A minibinder against the bleomycin resistance protein

The target, the bleomycin resistance protein from Pseudomonadota: MNSVDQAKSMARKLRSALAKGDKDISHSEALELVANTLGYSDWNTASAKLEGAVSNAISFGKICPIIRIFDEAKAREFYCGFLGFEVAFEHRHEKQLPLYMGVERAGALLHLTEHHGDASPGSNVFLPTQKIRMFHKELSDKQYSFGRPDLEELPWGLQIQVHDPFGNRIRFCEQVS

The starting minibinder, 63 residues long: SAERLFLRLAVKQATILMLRHPEVTERDIERLVRILLKLAKAGKFSEHNFARGARRFERENFN

In silico complex, binder last:
Amino acid sequence: MNSVDQAKSMARKLRSALAKGDKDISHSEALELVANTLGYSDWNTASAKLEGAVSNAISFGKICPIIRIFDEAKAREFYCGFLGFEVAFEHRHEKQLPLYMGVERAGALLHLTEHHGDASPGSNVFLPTQKIRMFHKELSDKQYSFGRPDLEELPWGLQIQVHDPFGNRIRFCEQVS
Amino acid sequence: SAERLFLRLAVKQATILMLRHPEVTERDIERLVRILLKLAKAGKFSEHNFARGARRFERENFN
Repeated sequence: MNSVDQAKSMARKLRSALAKGDKDISHSEALELVANTLGYSDWNTASAKLEGAVSNAISFGKICPIIRIFDEAKAREFYCGFLGFEVAFEHRHEKQLPLYMGVERAGALLHLTEHHGDASPGSNVFLPTQKIRMFHKELSDKQYSFGRPDLEELPWGLQIQVHDPFGNRIRFCEQVS
Repeated sequence: SAERLFLRLAVKQATILMLRHPEVTERDIERLVRILLKLAKAGKFSEHNFARGARRFERENFN
């Protein structure tokens, strides 16, 4: 919902609530009152400013790391089996050609690529994490050959660093609040 | 008019509440408006008293 849509939604709620208290106001009156509360002289000014800011601003979505892999079976075992990610999509142009695969968990999306030019091996990804002690217990309870990750206490939070089979690393970190 | 001033001040406080708490419902706004109307009738018809009343309502209902 953009800022204009949010302001309109507030105006509708206000009008409906006021009507139940016998304070009937028009939709345009509600918009003007909301605009004044937001610091604008009138709704036309508020709408133009809020709409202009949204339509004139570049925005980016979430960053998606592209990680170099060399073996589909090992990648699935590590990212899906061990780390608990699920396959979101996969693409292979021809059976014998390199795999490109998306895996996701809990709002994080990673791309895993066998394509030479997409990524170099030895990457590192910092992944802000909540409930990291629960995640640590989950990983520690699993019986995979990837080792037992340590839960490290750092000046900026608690961290688990994992190493995939291909020389890549992920740092899951819950910052101290 | 007094009614227009009431609406301006009450809408201001209801809008602030909705900005601070996305979960606020129509019924919550109805309750707040009733509290502000009681303040107006008790001779506490001012921006300061409406803000204090709204903040108290906020603490009691939304933490």

The site was a mostly helical patch of the target. Met10, Leu14, Ala17, Leu18, Ile25, Leu33, Val34 and Leu38 supplied nonpolar surface, accompanied by the polar Lys13, Ser16, Lys20, Lys23 and Thr37. The binder met it with two helices, the first reaching from target Lys23 to Met10 and the second lying along the stretch from Lys13 to Lys20.

All structures here were predictions, and each effect on binding was computed from the modelled interface rather than measured. Every step modified the parent, meaning the best design up to that point.

The first step put isoleucine in place of Leu7, in the binder's first helix, and predicted binding was stronger. Leucine had rested against target Leu18, Lys23 and Ile25. Isoleucine kept the latter two, while binder Glu3 also reached Lys23. The two side chains differ in branching rather than size, so the gain may have come from a better fit against the target loop. Ile7 was carried forward.

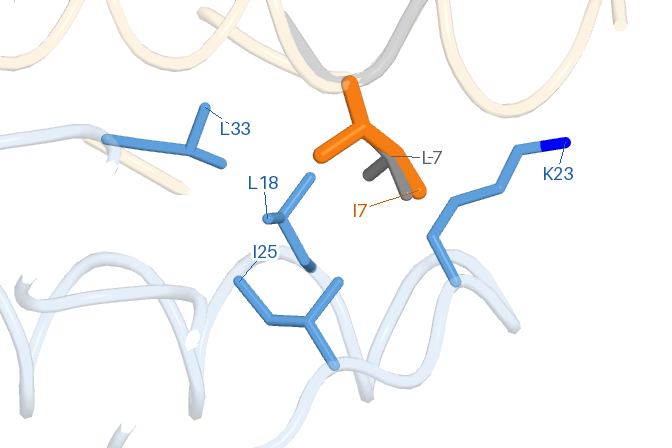
Isoleucine (orange) in place of binder Leu7 (gray), with target Leu18, Lys23, Ile25 and Leu33 in blue. The close-ups each come from a single predicted structure, whose polar contacts are dashed; some don't hold up in repeat predictions, and the text doesn't count them.

Next came arginine in place of Ile7 together with lysine in place of Leu19, and the model rated the design far less likely to bind. No reliable bound arrangement emerged. In the parent, Ile7 had touched target Lys23 and Ile25, and Leu19 had covered target Met10 and Leu38. Positive charges probably suited these largely nonpolar contacts poorly, though neither mutation was tested alone. Both were dropped.

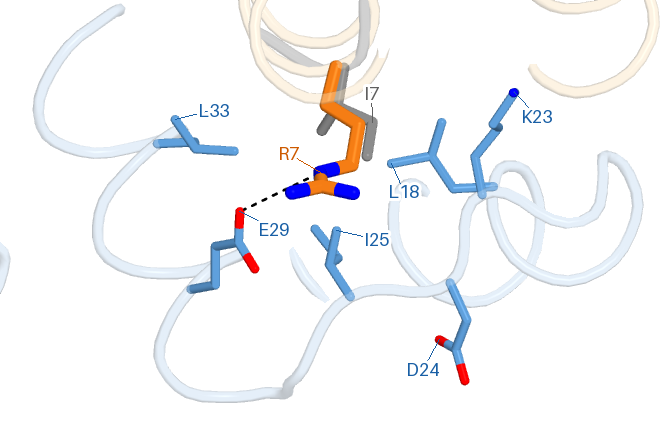
Arginine in place of binder Ile7, near target Leu18, Lys23 and Ile25.

Proline in place of Glu30, in the second helix, was computed to be unfavorable. Proline still touched target Ala17 and Lys20 but could not form glutamate's salt bridge to that lysine. Hydrogen bonds from binder Val24 and Glu26 to target Lys13 and Ser16 also disappeared. Proline lacks a backbone amide hydrogen and may have distorted the helix. Glu30 stayed.

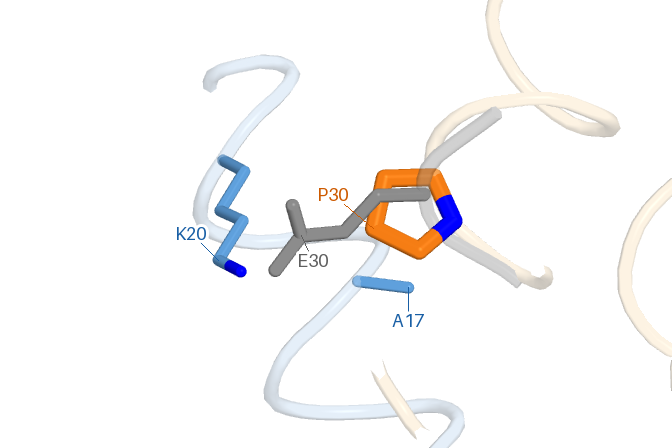
Proline in place of binder Glu30, beside target Ala17 and Lys20.

With arginine in place of Leu19, predicted binding was weaker. Arginine kept the contact with target Leu38, but both it and binder Thr15 were now out of touch with target Met10. A compact nonpolar side chain seemed to cover that methionine better than a long charged one, and the parent kept its leucine.

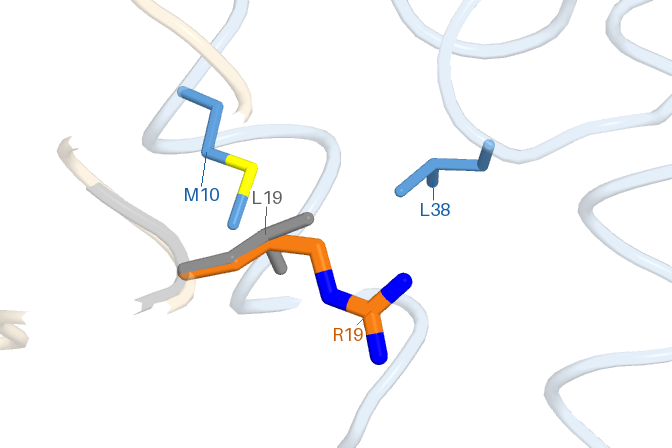
Arginine in place of binder Leu19, with target Met10 and Leu38.

Asparagine in place of Val11, midway along the first helix, made binding far less likely by the model. Valine had sat against target Leu14 and Leu33, whereas the variant could not be placed with confidence. Burying an amide among leucines, whose side chains offer no hydrogen bonds, was the likely cost. The mutation was discarded.

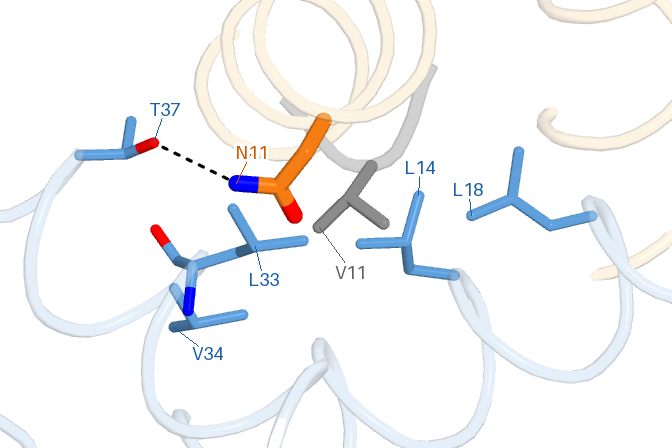
Asparagine in place of binder Val11, near target Leu14, Leu18 and Leu33.

The following step combined tyrosine in place of Glu26 with glutamine in place of Leu37, both in the second helix, and predicted binding weakened. Tyrosine lay against target Lys13 and Ser16 without glutamate's hydrogen bond to the serine. Leu37 had only grazed target Lys23, while glutamine hydrogen-bonded to the backbone of target Gly21. Binder Glu30 lost its salt bridge. The new bond apparently did not repay the losses, and neither mutation was kept.

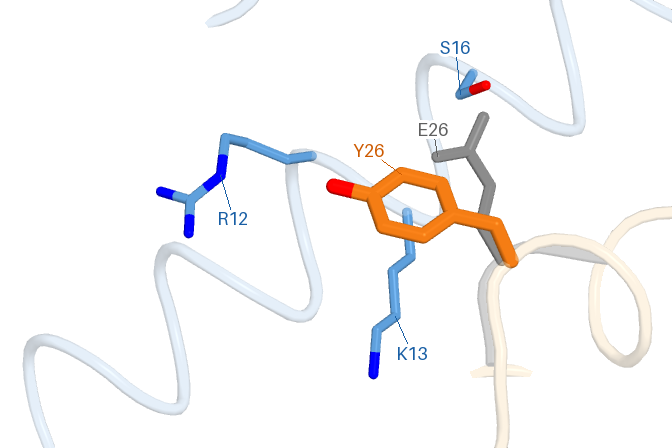
Tyrosine in place of binder Glu26, with target Arg12, Lys13 and Ser16.

Alanine in place of Glu26, paired with lysine in place of Leu37, left predicted binding about the same. Alanine touched target Lys13 and lysine bonded to the target's Gly21 backbone, while the Ser16 hydrogen bond and binder Glu30's salt bridge were again lost. Those polar links therefore looked dispensable, or at least replaceable. The parent was retained.

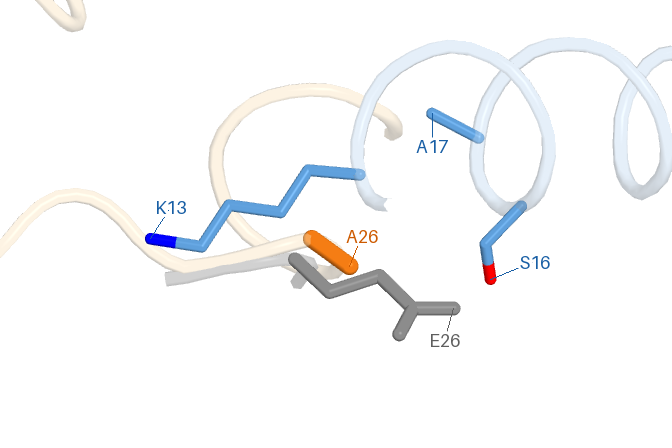
Alanine in place of binder Glu26, near target Lys13, Ser16 and Ala17.

Isoleucine in place of Met18, in the first helix, gave weaker predicted binding. Methionine had spanned target Met10, Lys13 and Leu14, but isoleucine reached only Met10, which binder Thr15 no longer touched. The position seemed to need length and flexibility as well as nonpolar character, and Met18 remained.

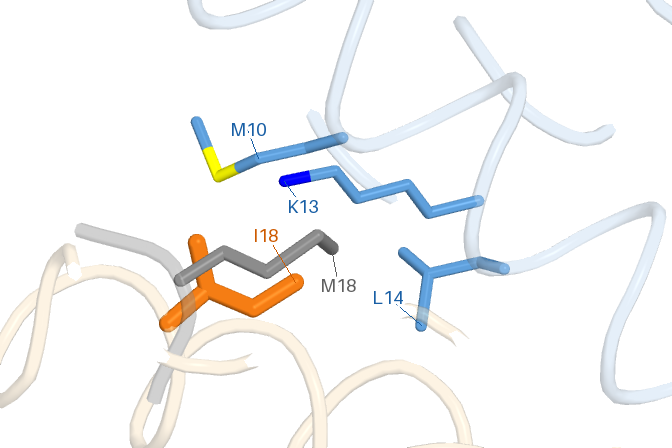
Isoleucine in place of binder Met18, with target Met10, Lys13 and Leu14.

Tyrosine in place of Glu26, this time alone, was computed to be unfavorable. It gained contact with target Lys13 and gave up the hydrogen bond to Ser16. Since the alanine variant had lacked that bond at no net cost, the ring's bulk was a plausible cause. The parent did not change.

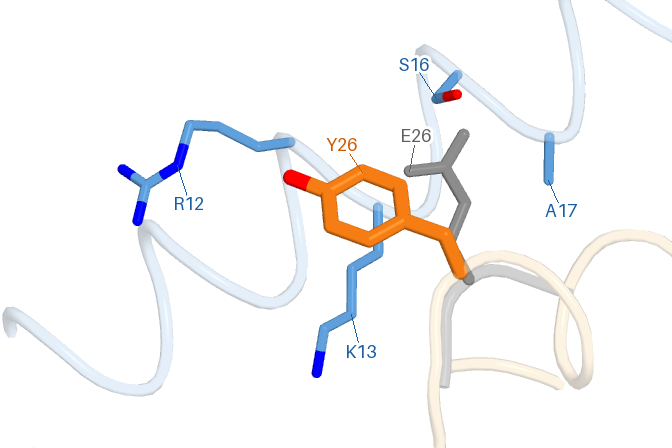
Tyrosine in place of binder Glu26, beside target Arg12, Lys13, Ser16 and Ala17.

When leucine went in place of Val11, predicted binding was far weaker. Leucine kept target Leu14 and Leu33 and added Leu18. Elsewhere, binder Arg4 gained a salt bridge to target Glu29, and binder Glu3 left target Lys23. These contacts did not explain so large a loss, although the bigger side chain may have shifted the helix in a tight space. Valine stayed.

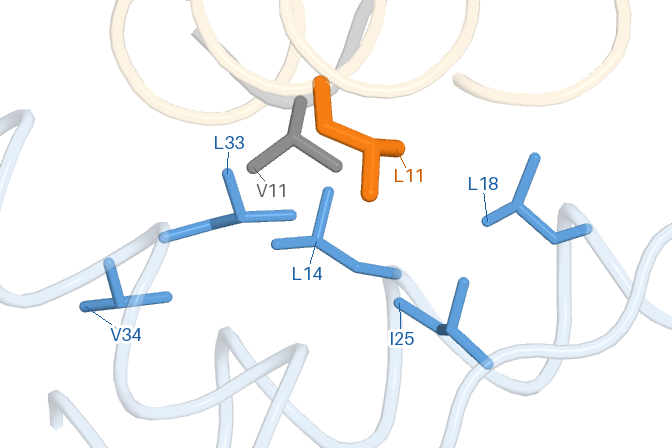
Leucine in place of binder Val11, among target Leu14, Leu18, Leu33 and Val34.

Phenylalanine in place of Ala14 and leucine in place of Glu30 were together computed to be strongly unfavorable. Binder Ala14, in the first helix, had just brushed target Leu14, whereas the ring lay against target Leu18. Leu30 lost target Ala17, and the salt bridge to target Lys20 passed to binder Glu26. Crowding by the ring was plausible, but the two effects could not be separated. Both mutations were set aside.

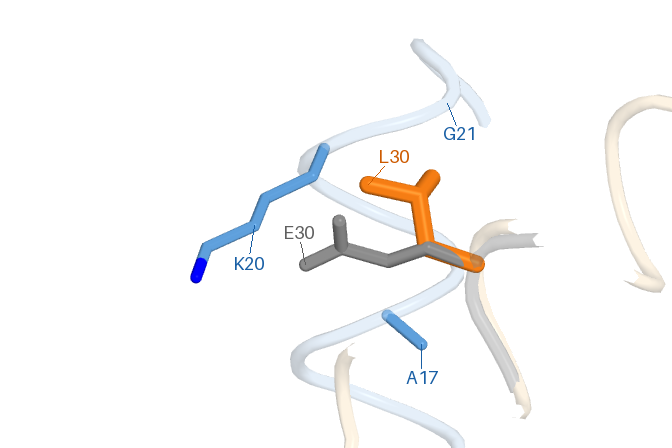
Leucine in place of binder Glu30, with target Ala17, Lys20 and Gly21.

Leucine in place of Ile29, along with leucine in place of Phe45, strengthened predicted binding. Position 29, in the second helix, moved its contact from target Ala17 to Lys13, while position 45, in a loop, had no consistent target partner before or after. Binder Val33 and Leu37 gained target Ala17 and Gly21, respectively, and Val24 lost its backbone hydrogen bond. The helix may have settled more snugly, though neither mutation could be credited alone. Both entered the parent.

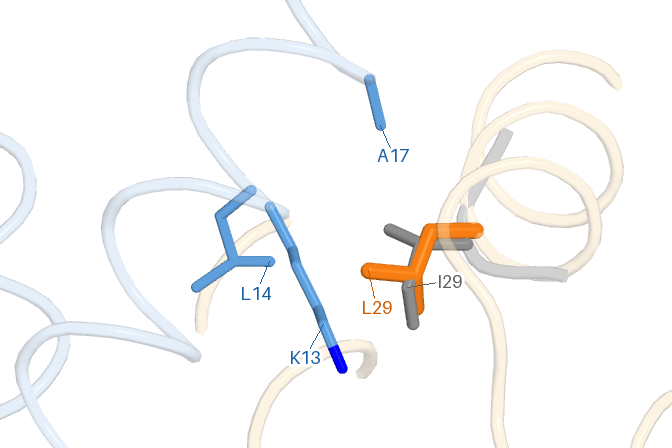
Leucine in place of binder Ile29, near target Lys13, Leu14 and Ala17.

With tryptophan in place of Val11, the design was far less likely to bind, by the model. Valine had touched target Leu33 in this parent, and tryptophan also reached Ala11, Leu14, Leu18, Ile25, Ala30 and Val34. That spread probably reflected a large ring wedged into too little room, a reminder that more contact need not mean a better fit. It was not kept.

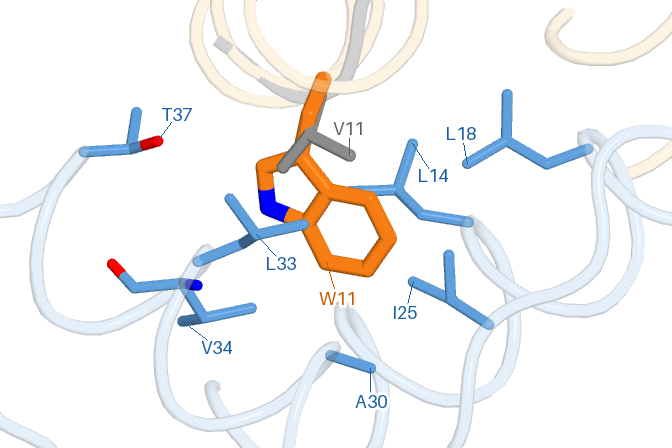
Tryptophan in place of binder Val11, among target Leu14, Leu18, Ile25, Leu33 and Val34.

Glycine in place of Ala14 was computed to be favorable. Alanine had by now been pressed against target Leu14, which glycine scarcely reached. Binder Leu29 picked up that leucine, while binder Arg8 and Val11 gained target Leu33 and Val34, respectively. Glycine usually destabilizes a helix, but removing the methyl group may have let its neighbors approach the target more closely. This variant became the parent.

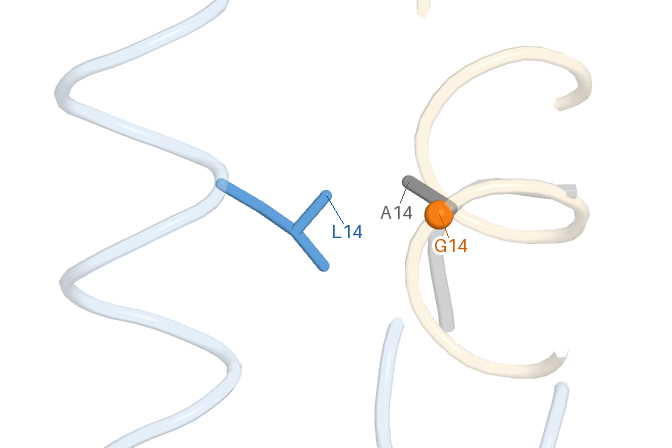
Glycine in place of binder Ala14, opposite target Leu14.

Isoleucine in place of Leu29 made little difference to predicted binding. It kept target Leu14 and exchanged Lys13 for Ala17, suggesting that either isomer could serve here. This also cautioned against assigning the earlier paired gain to Leu29 alone. The parent kept leucine.

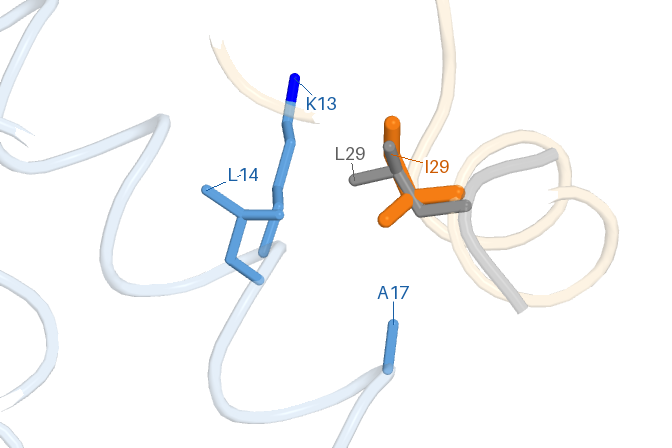
Isoleucine in place of binder Leu29, with target Lys13, Leu14 and Ala17.

Aspartate in place of Glu26 was computed to be roughly neutral. The shorter acid only skimmed target Lys13 and lost the hydrogen bond to Ser16, further evidence that this bond contributed little. Glu26 was retained.

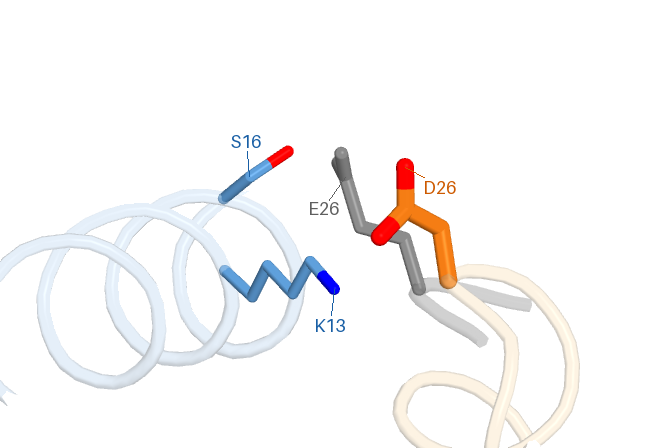
Aspartate in place of binder Glu26, near target Lys13 and Ser16.

Alanine in place of Lys41, in the second helix, left the design about as likely to bind, by the model. Neither residue made lasting contact with the target, which probably explained the indifference. The mutation was not adopted.

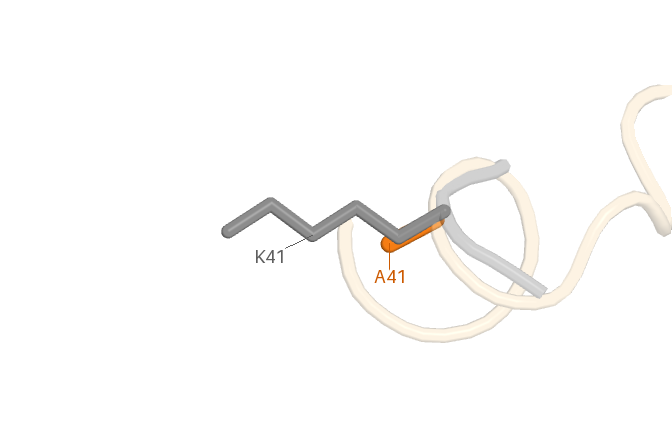
Alanine in place of binder Lys41, with no target residue near enough to show.

With valine in place of Leu29, predicted binding was essentially unchanged. Valine touched target Leu14 and Ala17 instead of Lys13 and Leu14, and binder Val24 regained its backbone hydrogen bond to Lys13. The position appeared to accept several branched nonpolar side chains, and the parent stood.

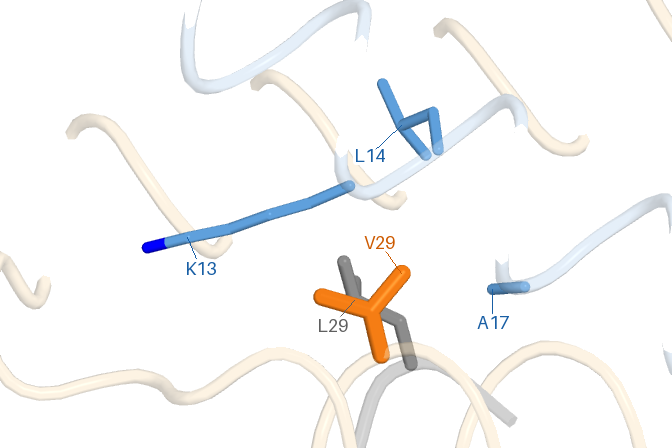
Valine in place of binder Leu29, beside target Lys13, Leu14 and Ala17.

The best design overall carried Ile7, Gly14, Leu29 and Leu45, and its predicted binding was far stronger than that of the start, with a confidently modelled interface.

Its sequence: SAERLFIRLAVKQGTILMLRHPEVTERDLERLVRILLKLAKAGKLSEHNFARGARRFERENFN

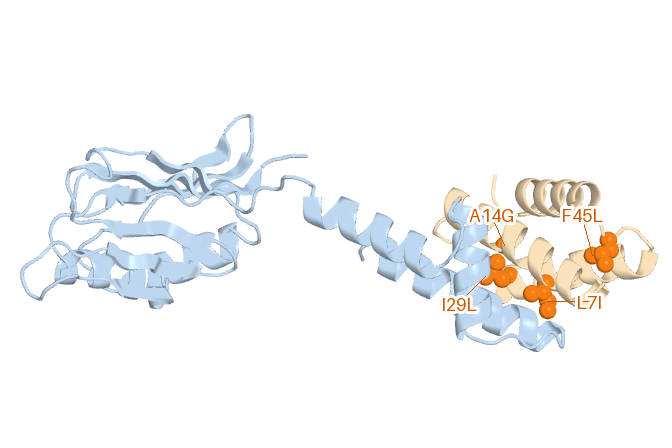
The whole final complex, with the target pale blue, the binder pale orange and side chains differing from the start as orange spheres.

The predictions favored a closely fitted, mostly nonpolar face on the binder's first helix. That meant isoleucine at 7 against target Lys23 and Ile25, valine at 11 against Leu33 and Val34, and glycine at 14 opposite Leu14. Farther along, they favored a flexible methionine at 18 across target Met10, Lys13 and Leu14, and leucine at 19 over Met10 and Leu38. Position 11 looked the least forgiving, since polar and larger replacements alike sharply weakened predicted binding.

On the second helix, the models accepted leucine, isoleucine or valine at 29 near target Leu14, and either acid at 26. Binder Glu30 lay against target Ala17 and Lys20, and Val33 against Ala17 and Leu18. The predictions argued against positive charge on the nonpolar face, most clearly at 19, and against isoleucine at 18, tyrosine at 26, proline at 30 and, less certainly, bulk at 14.